Substitutions in a nanobody directed against an ASCH domain-containing protein

The target was an ASCH domain-containing protein from Alphaproteobacteria: MPTAAAPTHPAALGAFWRAVQAARPDFVIPARFAVRCIGTSPEMNTIILDLIANGQKVGTFPLPLQLERLGEPLPQPGDLTAHVRLDGTPRLLVRTTAVEQVAFKDITEKHTAIDGPTVRPLDVWRKIHIPYYTNMMAGYGLSFTEDIPLCVEHFECLYVAP

Starting nanobody, numbered sequentially along the chain: QVQLVESGGGSVQPGGSLRLSCVVSGYTKSIYDRGWFRQVPGKGLEWVSGIDWSDGSTYYADSVKGRFTISQDNAKNTVYLQMNSLKPEDTAMYYCAALLLSPFENRSVMYWGKGTQVTVSS

Predicted complex (target, then binder):
């Protein structure tokens, strides 16, 4: 069942890891890593990846409820994620550096500081994320409430593909 | 949590054969694409072979086509790699991998085993 983005072919992930290890010979193959296509359009995907690559976005806000439904563990420091373009091509490698659980209603600008500069004001962050979580939760037959827990996940970009 | 455990590695002379196995466990939902990668110490990771989750189609890197065969036994949650006509350049740590796809969120997770060593030498 395809989404808006194509799944990344395993050969492309292998080529990506080869390039990572060539640039960073100390890197070893992790037991697991996530592959994500972030953003709802090609334009947003490009903007978000550029913000991560230049260090302006240094975190994200996963929903534990979604991870539970997918059968995925909560993020932990040391976790690796490959971020891909909409066509499935891997572009970035990030590493999770810290994680905190915070209820949606308790998110402040201290937490949103990890997002891109134009998203950091709390009213802007909420304007973007309430519809995002509402739509996501509706796909599981659930209603958004301000009490839902979020992860405040900090990460650092380790590698940018050419 | 998904875990992959490889076995069947070992030492063999050129021209020999080995069969690798990878047992998937961890009480998760369906595992989608499954496959094999390999890595020579000091060199990069190379994709070797895979099975497409949707139709069971098999794929191979050019370097192993005609010599290696990937297969699976879903009843045993096991993926196999039959390696024939082995060459010294096939010497590597072989890793089983599984890519779990999410149809709703453009999200997947790659899981790796710890690897099994294959050594091809006289």
């Amino acid at each position: 069942m395809p989404t808006a983005a194509a799944p990344t072919h395993p050969a492309a992930l292998g080529a990506f890891w080869r390039a990572v290890q060539a640039a960073r010979p100390d890197f070893v193959i992790p037991a697991r890593f996530a592959v994500r296509c972030i953003g709802t359009s090609p334009e947003m995907n490009t903007i978000i990846l550029d913000l991560i690559a230049n260090g302006q976005k240094v975190g994200t806000f996963p929903l534990p409820l979604q991870l539970e439904r997918l059968g995925e563990p909560l993020p932990q420091p040391g976790d690796l994620t490959a971020h891909v373009r909409l066509d499935g091509t891997p572009r970035l490698l990030v590493r999770t550096t810290a994680v905190e659980q915070v209820a949606f209603k308790d998110i402040t600008e201290k937490h949103t500081a990890i997002d891109g500069p134009t998203v950091r004001p709390l009213d802007v962050w909420r304007k973007i994320h309430i519809p995002y979580y509402t739509n996501m939760m509706a796909g599981y037959g659930l209603s958004f409430t301000e009490d839902i827990p979020l992860c405040v996940e900090h990460f650092e970009c380790l590698y940018v593909a050419p | 949590q998904v875990q992959l455990v490889e076995s069947g590695g070992g030492s063999v002379q050129p021209g020999g054969s080995l069969r690798l196995s990878c047992v998937v466990s961890g009480y998760t939902k369906s595992i989608y694409d499954r496959g094999w990668f390999r890595q020579v110490p000091g060199k990069g990771l190379e994709w070797v072979s895979g099975i497409d989750w949707s139709d069971g189609s098999t794929y191979y890197a050019d370097s192993v086509k005609g010599r290696f065969t990937i297969s699976q036994d879903n009843a045993k949650n096991t993926v196999y790699l039959q390696m024939n006509s082995l060459k010294p350049e096939d010497t590597a740590m072989y890793y089983c991998a599984a890519l779990l796809l999410s149809p709703f969120e453009n999200r997947s997770v790659m899981y790796w085993g710890k690897g099994t060593q294959v050594t091809v030498s006289s």

All structures and outcomes described here were predicted by computation, and none was measured experimentally.

Consider first S108V in CDR3, which was predicted to worsen binding relative to the parent, initially the starting nanobody. S108 had formed a backbone hydrogen bond with target strand residue V35. The mutant could not be placed reliably on the target, so a preference for a small polar side chain was only an inference.

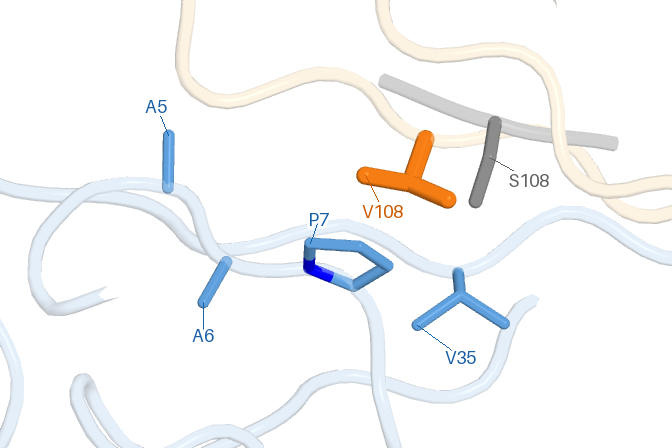
S108V, with the old side chain in gray, the new one in orange and target residues A5, A6, P7 and V35 in blue. The close-ups each come from a single predicted structure, whose polar contacts are dashed; some don't hold up in repeat predictions, and the text doesn't count them.

As for N106Y, also in CDR3, the mutant was predicted to bind more loosely. N106 had rested against target T3, A5 and C37 and paired with the C37 backbone. The aromatic ring may have suited this spot less well than a compact amide, although no dependable pose was obtained.

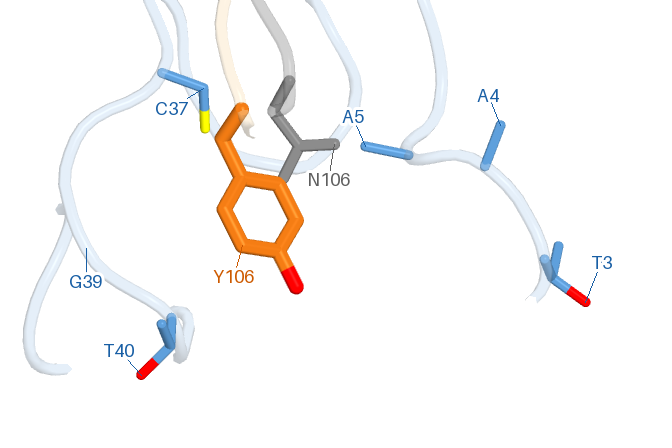
N106Y beside target T3, A5, C37 and T40.

N106D was examined next, and the prediction was reduced binding, again without a well-defined complex. Aspartate is close to asparagine in size but negatively charged, suggesting that the neutral amide mattered beside target C37, as well as its size.

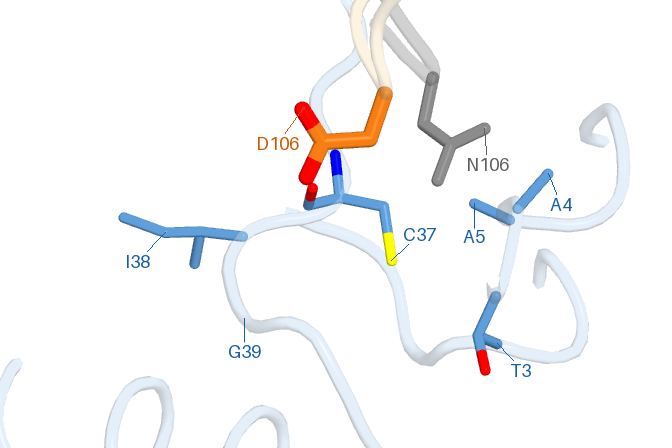
N106D with target T3, A5, C37 and I38.

Consider M110L in CDR3, which was expected to weaken binding. M110 had contacted target L13 in a helix and F33 in a strand, while hydrogen-bonding to the F33 backbone. Leucine preserved the hydrophobic character, yet the binding mode became uncertain, hinting that side-chain shape also counted.

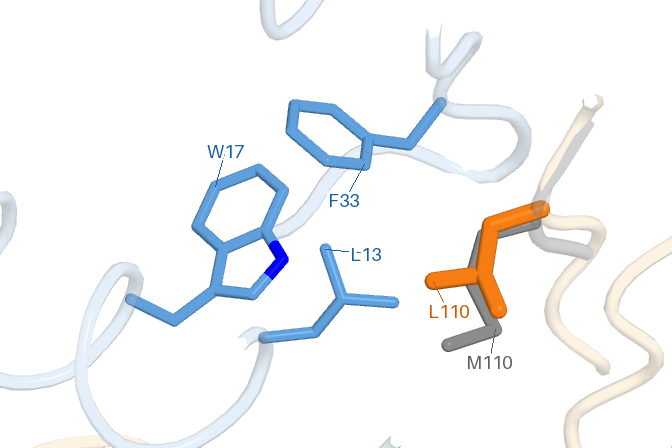
M110L near target L13, W17 and F33.

With R107G in CDR3, the nanobody was modelled as binding less tightly. R107 had formed a salt bridge with target E72 and lain against target R36 despite their like charges. Glycine removed this long, cationic side chain and may also have loosened the loop, but its contacts could not be assigned.

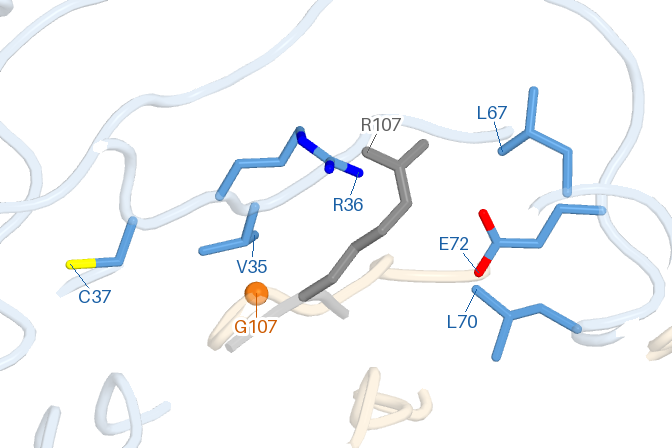
R107G among target R36, L67, L70 and E72.

When L100K in CDR3 was examined, the prediction was greatly enhanced binding. L100 had made no persistent target contact, whereas K100 just reached target L70, G71 and E72, and binder E105 gained packing against L70. A positive charge near the acidic E72 plausibly helped, although such light contacts did not fully explain so large a gain. This mutant became the parent.

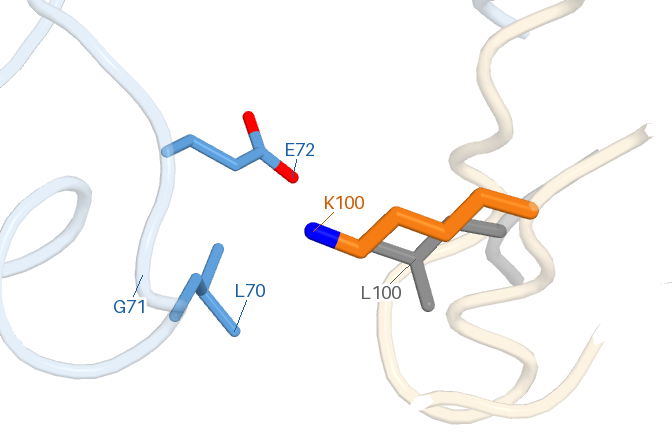
L100K alongside target L70, G71 and E72.

Consider S102D in CDR3, which was predicted to worsen binding relative to the new parent. S102 had only grazed target E72, while D102 hydrogen-bonded to target Q66 and leaned on L70. Binder K100 gained packing against target E72, and binder F104 against target G139 and Y140, but binder E105 lost its contact with L70. Placing a carboxylate near E72 may have cost more than the new contacts returned.

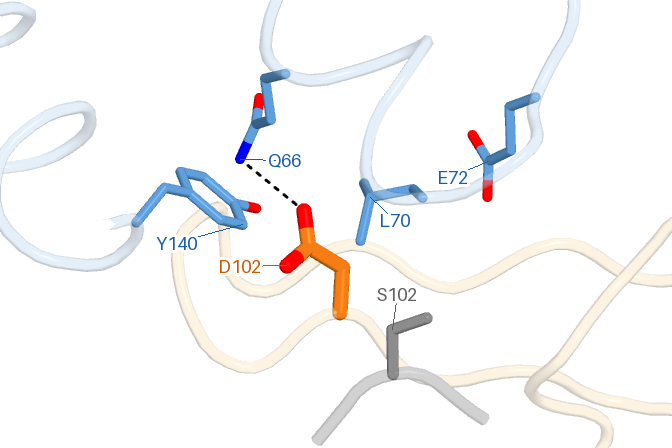
S102D with target Q66, L70, E72 and Y140.

As for Y111F in CDR3, the mutant was predicted to bind far more loosely. Both rings lay against target R32, but binder L99 lost contact with target P10 and L13, and binder M110 with P10. The hydroxyl may have helped position the loop, although the local contacts did not show how.

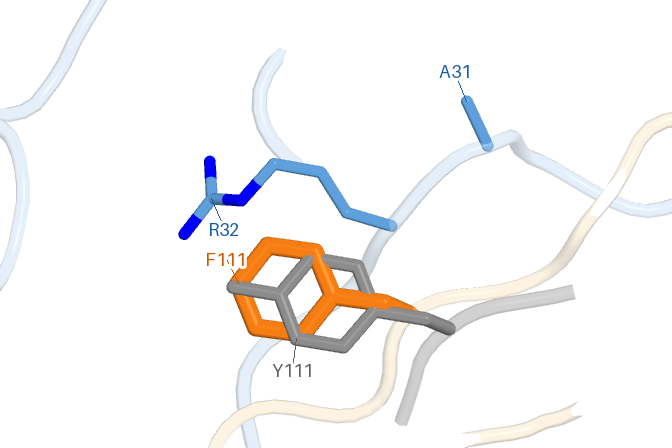
Y111F beside target A31 and R32.

Y111P was then evaluated, with sharply reduced binding predicted and no reliable pose. Proline removed the ring that had met target R32 and would also have constrained the backbone. Both replacements at this position lacked the hydroxyl, consistent with a need for the whole tyrosine side chain.

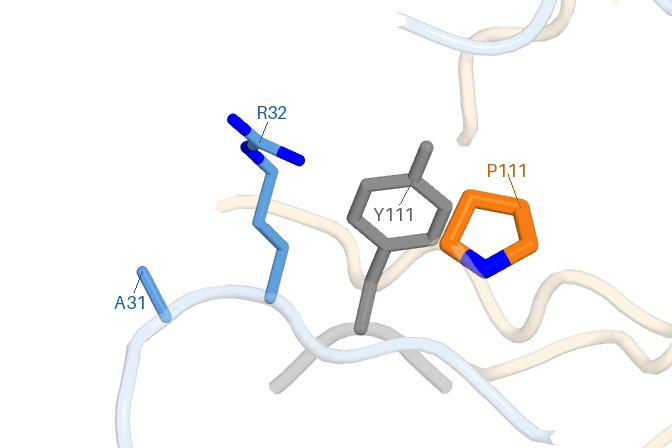
Y111P near target A31 and R32.

Consider L99H in CDR3, which was expected to weaken binding substantially. In the parent, L99 sat against target helix residues P10 and L13, whereas H99 only brushed target T8 and V35. Binder N106 gained packing against target C37, but binder E105 and M110 lost theirs against target L70 and P10, respectively. The polar imidazole was probably a poor match for this nonpolar helix surface.

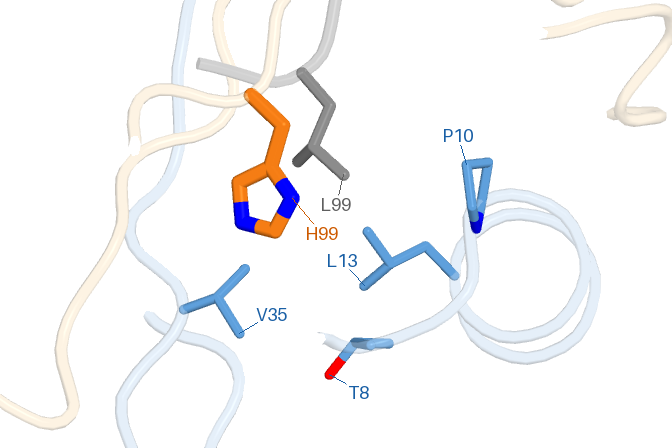
L99H among target T8, P10, L13 and V35.

With N106L, the nanobody was modelled as binding much less tightly. Leucine kept the backbone pairing with target C37 and packed against that residue, but gave up the hydrogen bond from N106 to the backbone of target T3. Contacts of binder Y95 with target I29 and binder M110 with target P10 also disappeared. Together with the tyrosine and aspartate mutants, this pointed to a role for the neutral, hydrogen-bonding amide.

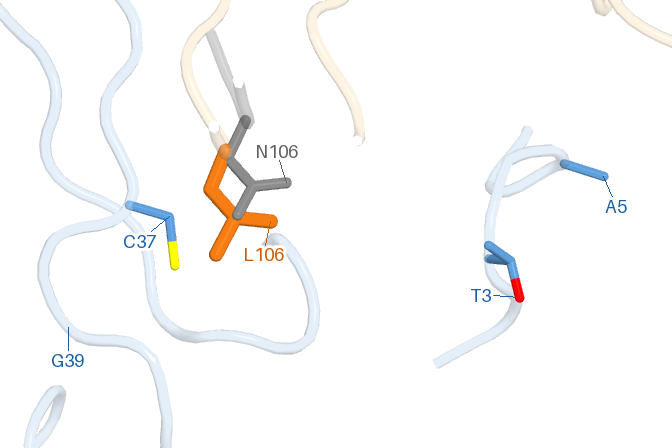
N106L with target T3, A5, C37 and G39.

When V109I in CDR3 was examined, the prediction was essentially unchanged binding. V109 had made only glancing contact with target R32, F33 and A34, and the longer I109 rested against target E72. An extra nonpolar contact with a charged residue apparently offered little, and valine was retained.

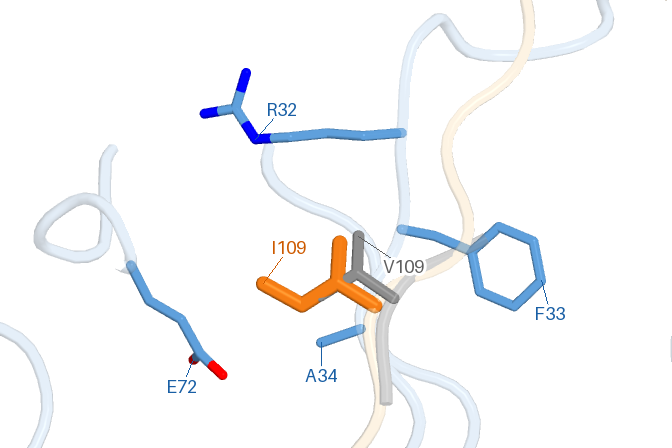
V109I alongside target R32, F33, A34 and E72.

Consider M110V, which was predicted to improve binding. Valine preserved both the packing and the backbone hydrogen bond with target F33, but no longer reached target P10 or L13. In the binder framework, L45 exchanged target I29 for W17, Y95 also lost I29, and Q39 lost its hydrogen bond to target Q21. These changes did not readily explain the gain. Valine's β-branching may have favored the extended backbone needed for strand pairing, an advantage leucine lacks, although M110L was made in an earlier parent. M110V was carried forward with L100K.

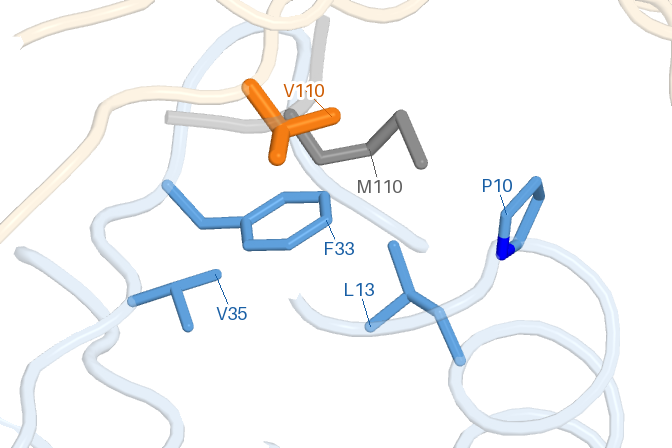
M110V near target P10, L13, F33 and V35.

As for S108Y, the mutant was predicted to bind far more loosely than this parent. Y108 kept the serine's backbone pairing with target V35, packed against V35 and target T8, and added hydrogen bonding to the T8 side chain and backbone. Binder L45 and W112 gained contact with target I29 and F33, respectively. However, binder E105 lost its hydrogen bond to target Q66, and binder V109 its packing against target E72. As with S108V, a residue larger than serine may have disturbed the seating of CDR3.

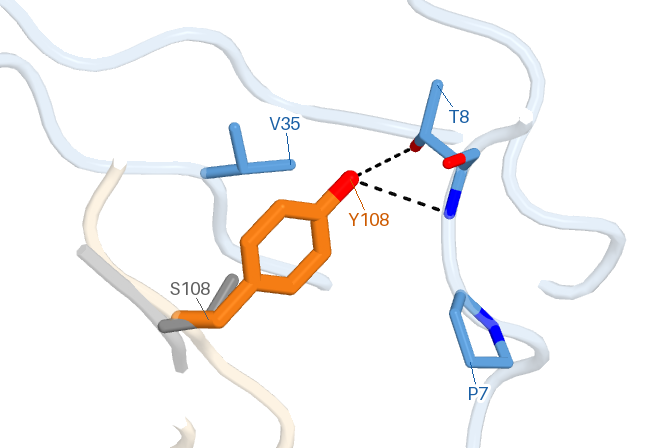
S108Y beside target P7, T8 and V35.

R107D was evaluated next, and the prediction was strongly reduced binding. In the parent, R107 lay against target R36 and near the like-charged target R32. D107 kept the R36 contact, formed a salt bridge with it and hydrogen-bonded to the backbone of target C37. These seemingly favorable contacts did not explain the loss. Taken with R107G, the result suggested that arginine's length or charge was useful despite its basic neighbors.

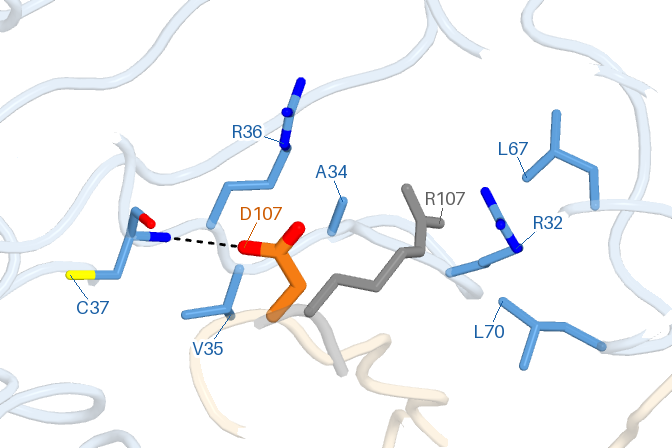
R107D among target R32, V35, R36 and C37.

Consider D33A in CDR1, which was expected to worsen binding. Neither residue made lasting contact with the target. Binder Y27 and N106 gained packing against target G71 and A5, respectively, while binder L45 lost target W17. The effect was presumably indirect, perhaps through loop conformation, and aspartate was retained.

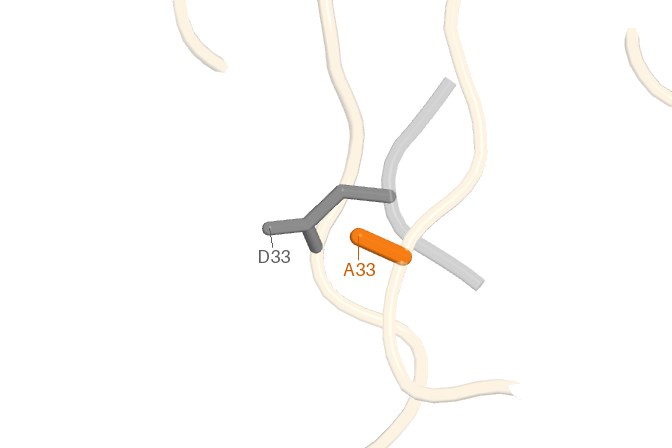
D33A, with no target residue close enough to be drawn.

The best design combined L100K and M110V and was predicted to bind far better than the starting nanobody. In its confidently modelled interface, K100 formed a salt bridge with target E72 and a hydrogen bond to the backbone of target L70.

Final sequence: QVQLVESGGGSVQPGGSLRLSCVVSGYTKSIYDRGWFRQVPGKGLEWVSGIDWSDGSTYYADSVKGRFTISQDNAKNTVYLQMNSLKPEDTAMYYCAALKLSPFENRSVVYWGKGTQVTVSS

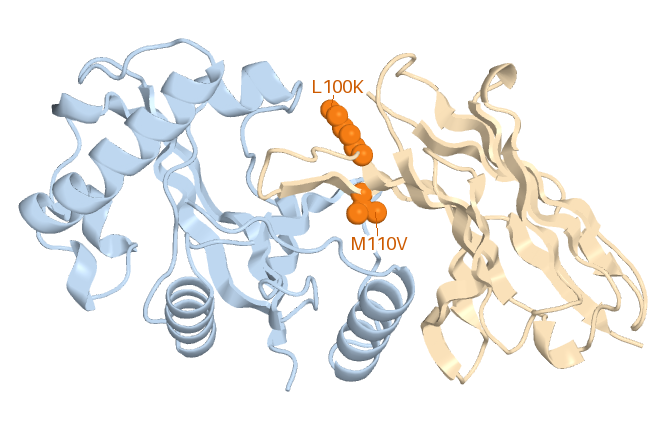
The whole final complex, with the target in pale blue, the nanobody in pale orange and the side chains introduced by L100K and M110V as orange spheres.

Overall, the predictions favored an extended binder segment in which N106, S108, V110 and W112 paired through their backbones with target C37, V35, F33 and A31. Hydrophobic framework residues F37, L45 and W47, which were not varied, covered the target surface from H9 to R18, and binder E105 hydrogen-bonded to target Q66 and Y140. Within CDR3, the preferred side chains were a nonpolar leucine at 99, a cationic lysine at 100 facing target E72, small serines at 102 and 108, a neutral amide at 106, arginine at 107, β-branched valine at 110 and tyrosine at 111, while 109 accepted valine or isoleucine. The predictions argued against aspartate at 102, 106 or 107, larger residues at 106 or 108, glycine at 107, histidine at 99, leucine at 110, and replacement of binder Y111 or D33, even where a substitution added contacts.